Designing a minibinder for a MobA-like NTP transferase domain

A proline juts from the end of an exposed strand on this target, a bacterial MobA-like NTP transferase domain-containing protein. Around it lie loop prolines, alanine-rich helical surfaces and a prominent arginine. Every structure and binding verdict here comes from computation rather than experiment.

The target sequence: MQRITGILLAAGSGTRFGGNKLLASLDNGVAVGVKSVRQLRSVLEEVVVVIRPADADLQRLLAGESVILVPCPRAHEGMGASLACGIAAAHAADAWLIALADMPYISTPTLQQLAGALQAGRELVAPVYSGQRGHPVGFSSDYRTELLALPKTGGARSVLTRYENRITLVATNDPGILHDIDEQSDLPSPATS

The starting binder, 63 residues long: RARLYFLDPDEYGMSPRIVKRDGDRVLGVASYKDENDDRMDWIYLAEETDRGLRLLDVDVVKE

Predicted structure:
């Protein structure tokens, strides 16, 4: 049985949002960051969440969730640094499912399909909706060294591009694989009726 | 509940230490330098369990 660890990248800034977007509430009252954690936890037994140490409110928000928090002081260097922190904390895993904390709309069936492909021994997996590749993305441990070197060479996209012919594409009807929260207008509006 | 994992200080830059232990509760500090080379403290309260430290609260302050 493959041990799959989720890596949730939560150390980004929310500059266009005007505050910490992961603390913002969705239309059911659940914070964006909590929703992103819980969607991964619904499919994976182990989830590592990479955070900035300076984000005390996010750290308190997530203290109650069943996750492993990894403070990453180098997260300001870019997404590659954050991912390397997560991979290092999850070094014993056979595969990783790498997700972004500002994408809280990914469906459980999508996550089950991606995890299933990794369980079946696929080395690179990514979802596709309407011809567009999205998130999260999965890597087998065969890519550990390249992922740990990302702070010096670039983001996970460069690894996907280099090995594009090895990617198992998972067709989905889930637009959430493309939907991030970047501005206040990206949040759902309360319905009045 | 969330658990804390601190990476190697030489590579990833946090130096955790326990300041006080009272029964199952642990008060600790993890010191680091931020992007401006300022010294910062991550102050955490955790509960020791059979499976490690469970995070109860955290604060970040500048030294």
């Amino acid at each position: 049985m493959q041990r799959i660890t989720g890596i949730l990248l939560a150390a980004g800034s929310g500059t266009r949002f005007g505050g910490n977007k992961l603390l913002a509430s969705l239309d059911n009252g659940v914070a964006v960051g909590v929703k992103s954690v819980r969607q991964l936890r619904s499919v994976l037994e182990e989830v590592v969440v990479v955070i900035r140490p300076a984000d005390a409110d996010l750290q308190r928000l997530l203290a109650g969730e069943s996750v492993i928090l990894v403070p990453c002081p180098r997260a300001h260097e870019g997404m590659g640094a954050s991912l390397a922190c997560g991979i290092a904390a999850a070094h014993a895993a056979d595969a990783w499912l790498i997700a972004l904390a500002d994408m809280p709309y990914i469906s459980t069936p999508t996550l089950q399909q991606l995890a299933g492909a990794l369980q079946a021994g696929r080395e690179l997996v990514a979802p596709v909706y309407s011809g567009q590749r999205g998130h999260p993305v999965g890597f087998s441990s065969d890519y550990r060294t390249e992922l740990l070197a990302l702070p010096k060479t670039g983001g996970a996209r460069s690894v996907l591009t280099r090995y594009e012919n090895r990617i198992t594409l998972v067709a989905t009807n889930d637009p959430g694989i493309l939907h991030d929260i970047d501005e206040q207008s990206d949040l759902p509006s309360p319905a009045t009726s | 509940r969330a658990r804390l994992y601190f990476l190697d200080p030489d590579e990833y830059g946090m130096s955790p230490r326990i300041v006080k232990r009272d029964g199952d509760r642990v008060l600790g500090v993890a010191s680091y330098k931020d992007e401006n080379d300022d010294r910062m403290d991550w102050i955490y309260l955790a509960e020791e369990t059979d499976r490690g430290l469970r995070l109860l609260d955290v604060d970040v302050v500048k030294e």

The binder's first strand pairs with the target's strand at Val67 and Leu69, while other binder side chains cover that central proline, Pro71, and its neighbors Pro53 and Pro73. Each variant mutates the parent sequence, meaning the best design so far, and is compared with it.

Does arginine in place of the binder's Tyr5 make a tighter or a looser binder? Prediction: much tighter. Tyrosine rests against the target's Val70 and Ala89. Arginine keeps the backbone pairing with Leu69, lies along Ile68 and Ala89, and adds a hydrogen bond to the Ala89 backbone. A flexible side chain with a donor at its tip plausibly suits this spot, since carbonyls near a helix end often lack partners. This variant becomes the parent sequence.

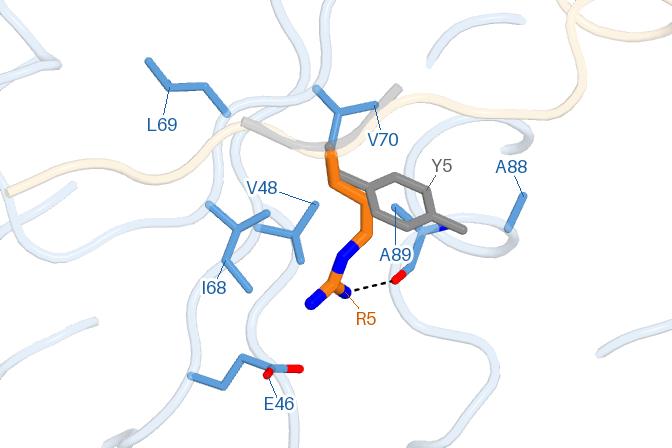
Arginine in place of Tyr5 near the target's Ile68, Leu69, Val70 and Ala89, with the old side chain gray, the new one orange and target residues blue. These views use one predicted model apiece and draw its polar contacts as dashes; the description keeps to bonds found in a majority of the models.

If we put threonine in place of Leu4, isoleucine in place of Gly13 and tyrosine in place of Glu35, does the binder hold on any differently? Prediction: yes, it loses much of its hold. In the parent sequence, Leu4 and Gly13 only graze the target's Leu69 and Pro73, and Glu35 leans on its His76. The variant cannot be placed reliably on the target, so there are no new contacts to interpret. Replacing a loop glycine can strain a backbone, but any of these mutations could be responsible.

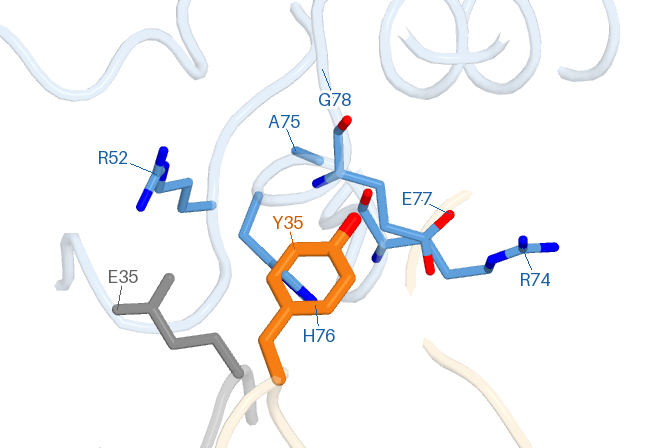
Tyrosine in place of Glu35, overlaid on the earlier design's pose, near the target's Arg52, Arg74 and His76.

Is it worth putting lysine in place of Arg3, alanine in place of Leu7 and tyrosine in place of Val60? Prediction: probably not, as binding is expected to fall. Leu7 fills a nonpolar patch made by the target's Val70, Cys85, Ala88 and Ala89, which alanine can hardly reach. Lys3 preserves the strand pairing, Tyr60 adds the target's Ala56 to its Ala54 contact, and Arg5 gains a salt bridge to the target's Glu46. The emptied patch is the likeliest cost, though the mutation is not tested alone.

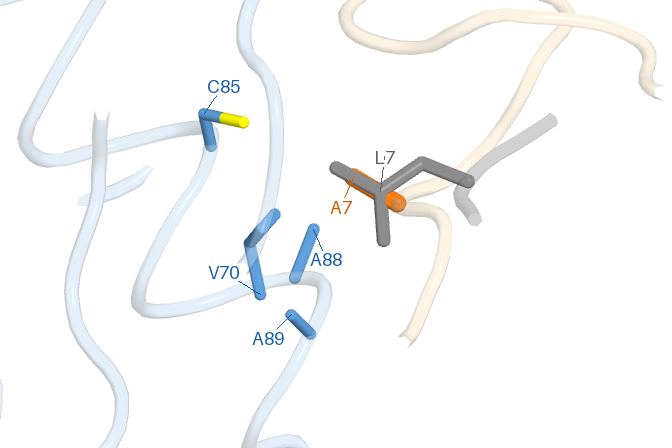
Alanine in place of Leu7, facing the target's Val70, Cys85, Ala88 and Ala89.

Does methionine in place of Arg1 tighten or loosen binding? Prediction: neither, with affinity matching the parent sequence. Both residues merely skim the target from Ala63 to Val67, so this terminal side chain seems to have little to gain or lose.

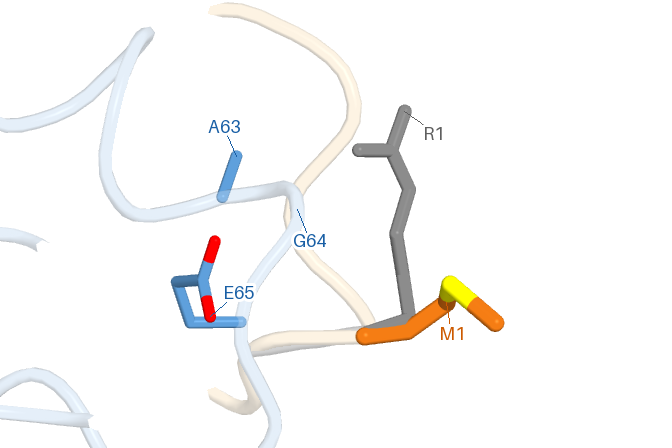
Methionine in place of Arg1, beside the target's Ala63, Gly64 and Glu65.

With valine in place of Leu4, methionine in place of Glu11 and phenylalanine in place of Tyr32, does the grip change? Prediction: not really. Val4 picks up the target's Pro71, and Phe32 adds Ala54 to its contacts with Pro53 and Pro73. Meanwhile, position 11 loses a backbone hydrogen bond to the target's Arg74, and the binder's Leu55 slips off Ala63. These changes may cancel, or each may matter little.

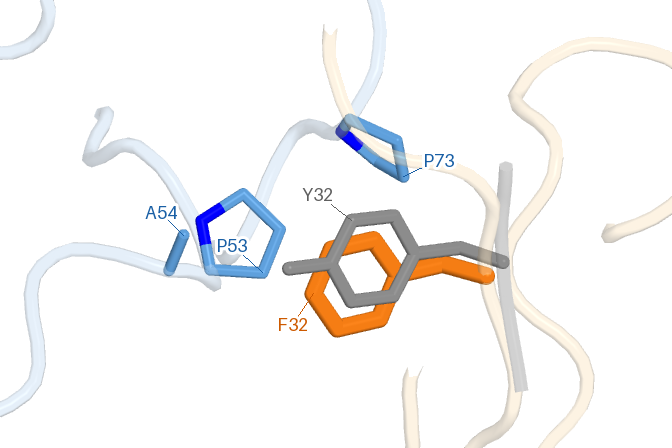
Phenylalanine in place of Tyr32, by the target's Pro53, Ala54 and Pro73.

Is there anything to gain from tryptophan in place of Arg3, tyrosine in place of Arg5 and tyrosine in place of Asp57? Prediction: not for binding, where no change is expected. Tyr5 gives up the hydrogen bond to the target's Ala89, and Tyr57 trades a salt bridge with the target's Arg60 for simple contact. Trp3 adds packing against the target's Ile68, and the binder's Leu4 meets Pro71. Given the earlier advantage of Arg5, the tie is surprising. The new packing may compensate, or that hydrogen bond may be only part of the story.

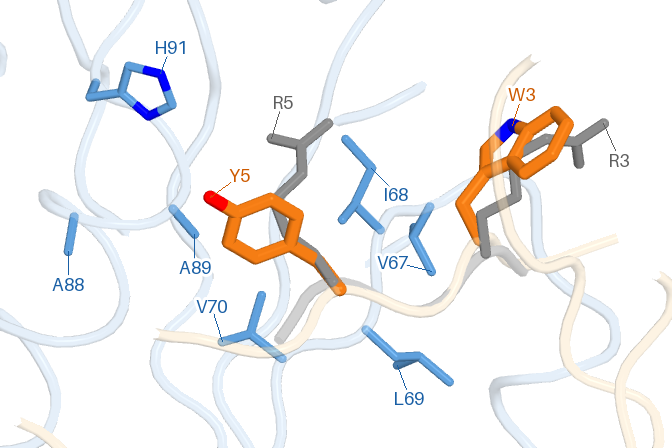
Tyrosine in place of Arg5 and tryptophan in place of Arg3, along the target's Val67, Ile68, Leu69 and Ala89.

Do tyrosine in place of Arg3, isoleucine in place of Glu11 and methionine in place of Trp42 give a tighter or a looser binder? Prediction: tighter. Tyr3 keeps the strand pairing, while Ile11 loses the backbone hydrogen bond to the target's Arg74. Met42 still covers the target's Pro53 and Pro71 but gives up tryptophan's contact and hydrogen bond with Gln59, and the binder's Leu4 settles against Pro71. Flexible methionine might fit the prolines more comfortably, but the contacts do not clearly explain the gain. All three mutations enter the parent sequence, with no way to divide the credit.

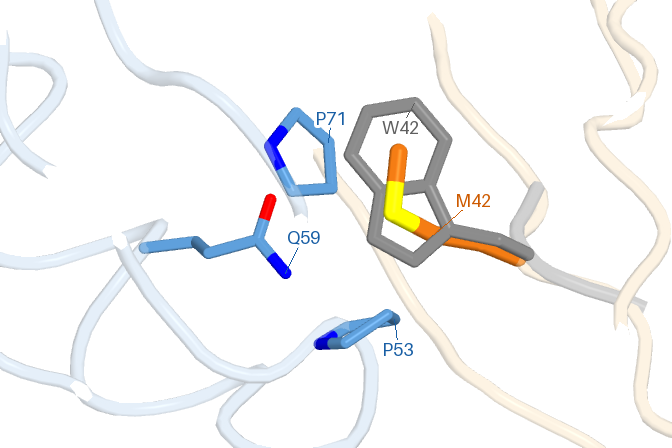
Methionine in place of Trp42, next to the target's Pro53, Gln59 and Pro71.

If we put alanine in place of the binder's Val58, does it hold the target any differently? Prediction: no, about as before. Alanine loses the target's Ala56 but keeps both the Gln59 contact and the backbone hydrogen bond to Arg60. The binder's Leu55 also reaches Gln59. The backbone appears to matter more here than the size of the side chain.

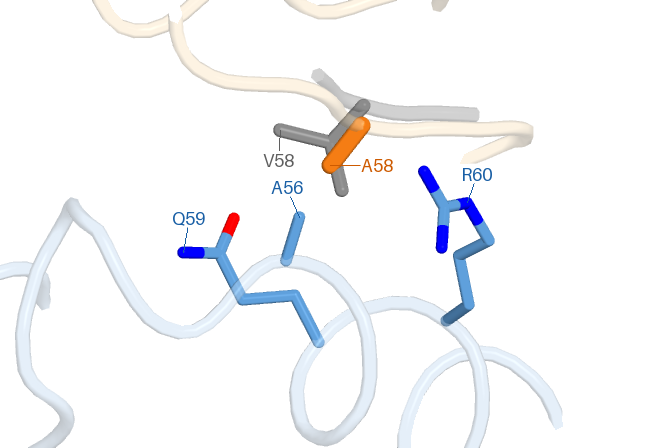
Alanine in place of Val58, near the target's Ala56, Gln59 and Arg60.

Would arginine in place of Glu35 be worthwhile? Prediction: it is expected to leave binding unchanged. Either side chain lies against the target's His76, so reversing the charge suggests that this contact does not depend on it. The binder's Phe6 also drops its contact with Pro71, at no evident cost.

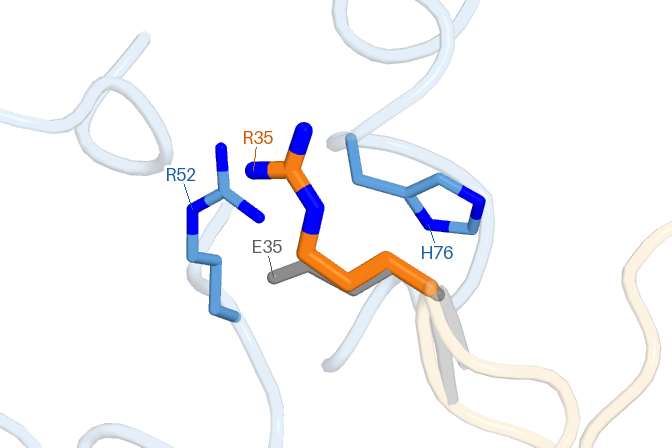
Arginine in place of Glu35, near the target's Arg52 and His76.

Is binding tighter or looser with methionine in place of Ala2, isoleucine in place of Met14 and tyrosine in place of Glu35? Prediction: looser. Met2 reaches the target's Leu62 but loses the backbone hydrogen bond to Ala63, which the binder's Leu55 also leaves. Ile14 touches the target's Pro53 and Pro73 without reaching Pro71 as methionine does. Tyr35 stays against His76, and Arg1 gains a backbone hydrogen bond to the target's Ser66. Crowding at position 2 and poorer proline coverage are both plausible causes.

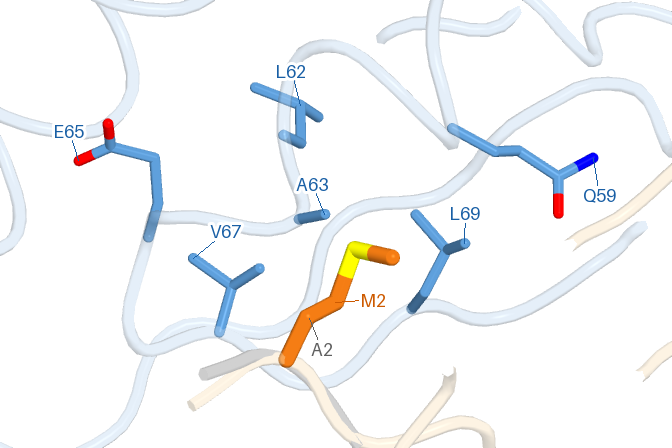
Methionine in place of Ala2, among the target's Leu62, Ala63, Glu65, Val67 and Leu69.

Does phenylalanine in place of Tyr32, this time alone, alter the binder's hold? Prediction: not appreciably. The ring stays against the target's Pro53 and Pro73 and also meets Ala54. Aromatic faces stack well on proline rings, and the hydroxyl looks dispensable.

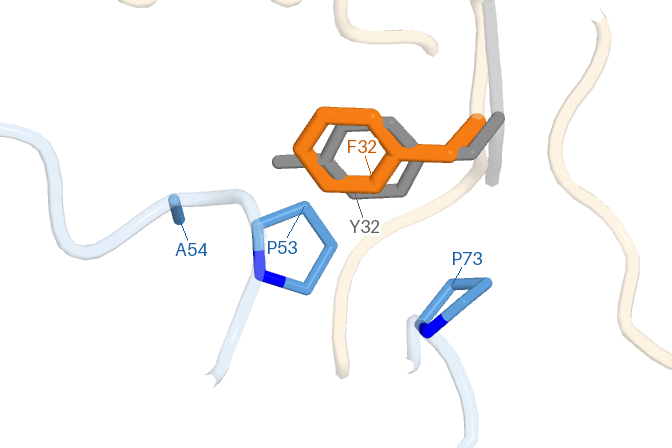
Phenylalanine in place of Tyr32, with the target's Pro53, Ala54 and Pro73.

Is glutamine in place of Arg5 worth having? Prediction: not for affinity, which should stay level. Glutamine reproduces arginine's contacts with the target's Ile68, Leu69 and Ala89, including the hydrogen bond to the Ala89 backbone. A neutral amide can donate that bond, so positive charge appears unnecessary.

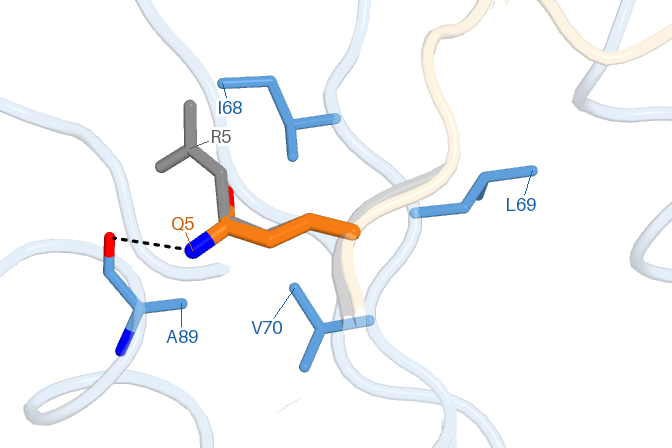
Glutamine in place of Arg5, beside the target's Ile68, Leu69, Val70 and Ala89.

Does lysine in place of Arg5 bind more tightly or more loosely? Prediction: neither. Lysine also runs along the target's Ile68, preserves the pairing with Leu69 and donates to the Ala89 backbone. Arginine, glutamine and lysine share a flexible stem and a donor tip, which probably explains their similar showing.

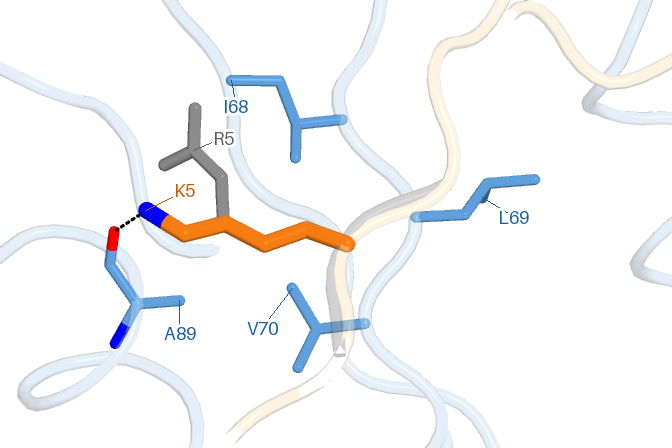
Lysine in place of Arg5, beside the target's Ile68, Leu69, Val70 and Ala89.

If we put histidine in place of Arg1, tyrosine in place of Ala2 and leucine in place of Met42, does the hold change? Prediction: yes, it weakens sharply. In this parent sequence, Arg1 pairs with the backbone of the target's Glu65, and Ala2 with those of Ala63 and Glu65. All these hydrogen bonds vanish, and Tyr2 lies over the target's Ala63, Gly64 and Glu65, away from Val67 and Leu69. Leu42 keeps the same proline partners. The bulky ring probably pries the binder's N-terminus loose, although the other mutations may contribute.

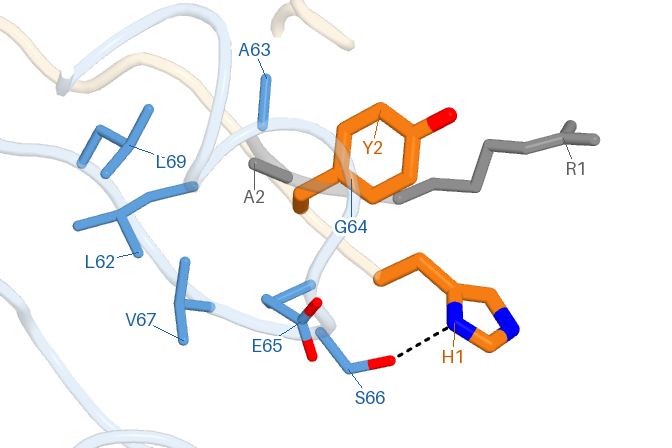
Tyrosine in place of Ala2 and histidine in place of Arg1, along the target from Leu62 to Val67.

Would phenylalanine in place of Tyr12 pay off? Prediction: no real change in binding is expected. Both rings cover the target's Cys85 and Ala88, and phenylalanine also touches Ala84. This nonpolar helix face seems to make use of the ring and little use of the hydroxyl.

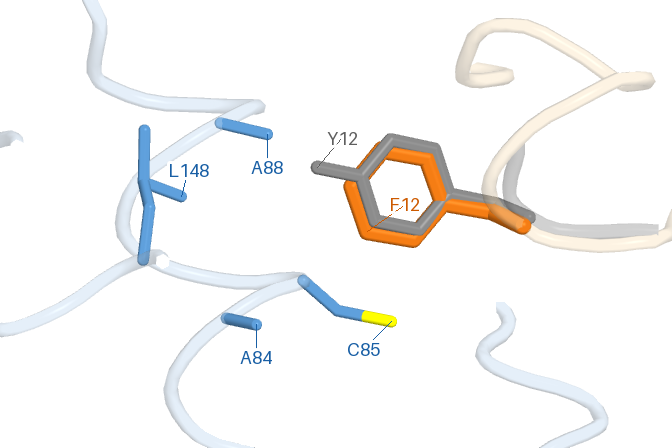
Phenylalanine in place of Tyr12, near the target's Ala84, Cys85, Ala88 and Leu148.

Does leucine in place of Tyr3 make the binder tighter or looser? Prediction: neither, as affinity stays about the same. Both residues pair with the target's Val67 and Leu69 through backbone atoms, which leucine supplies just as well as tyrosine.

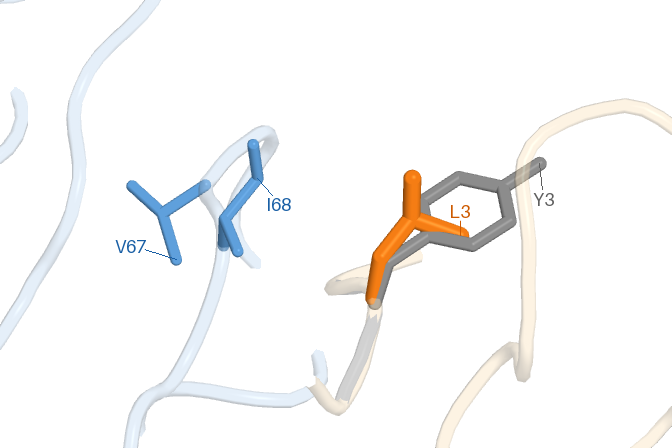
Leucine in place of Tyr3, by the target's Val67 and Ile68.

The best design overall carries tyrosine in place of Arg3, arginine in place of Tyr5, isoleucine in place of Glu11 and methionine in place of Trp42. It is predicted to bind far better than the starting binder, with a confidently modelled interface.

The final sequence: RAYLRFLDPDIYGMSPRIVKRDGDRVLGVASYKDENDDRMDMIYLAEETDRGLRLLDVDVVKE

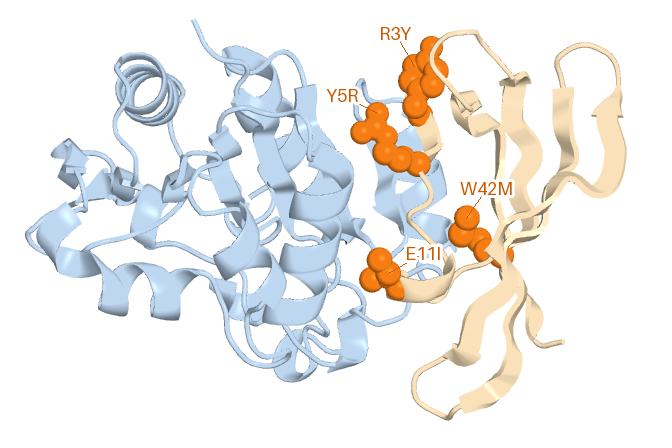
The final complex, with the target pale blue, the binder pale orange and the side chains that differ from the start as orange spheres.

For this target, the predictions favor a binder strand paired with the backbone at Val67 and Leu69, anchored to Ala63 and Glu65 by a small residue at binder position 2. Position 3 accepts varied side chains. Position 5 is best served by a flexible donor, such as arginine, lysine or glutamine, that reaches the target's Ala89 backbone.

Around that strand, the favored design uses nonpolar cover: Leu7 and an aromatic ring at position 12 on the target's Cys85 and Ala88 patch, and Met14, Met42 and an aromatic ring at position 32 over its prolines. The binder's Asp57 and Asp59 pair with the target's Arg60, though their value is never tested alone. The changes to avoid are bulk at position 2, shrinking Leu7, isoleucine at position 13 or 14, and tyrosine at position 35. Each appears only alongside other mutations in variants predicted to bind worse, so these are cautions rather than firm rules.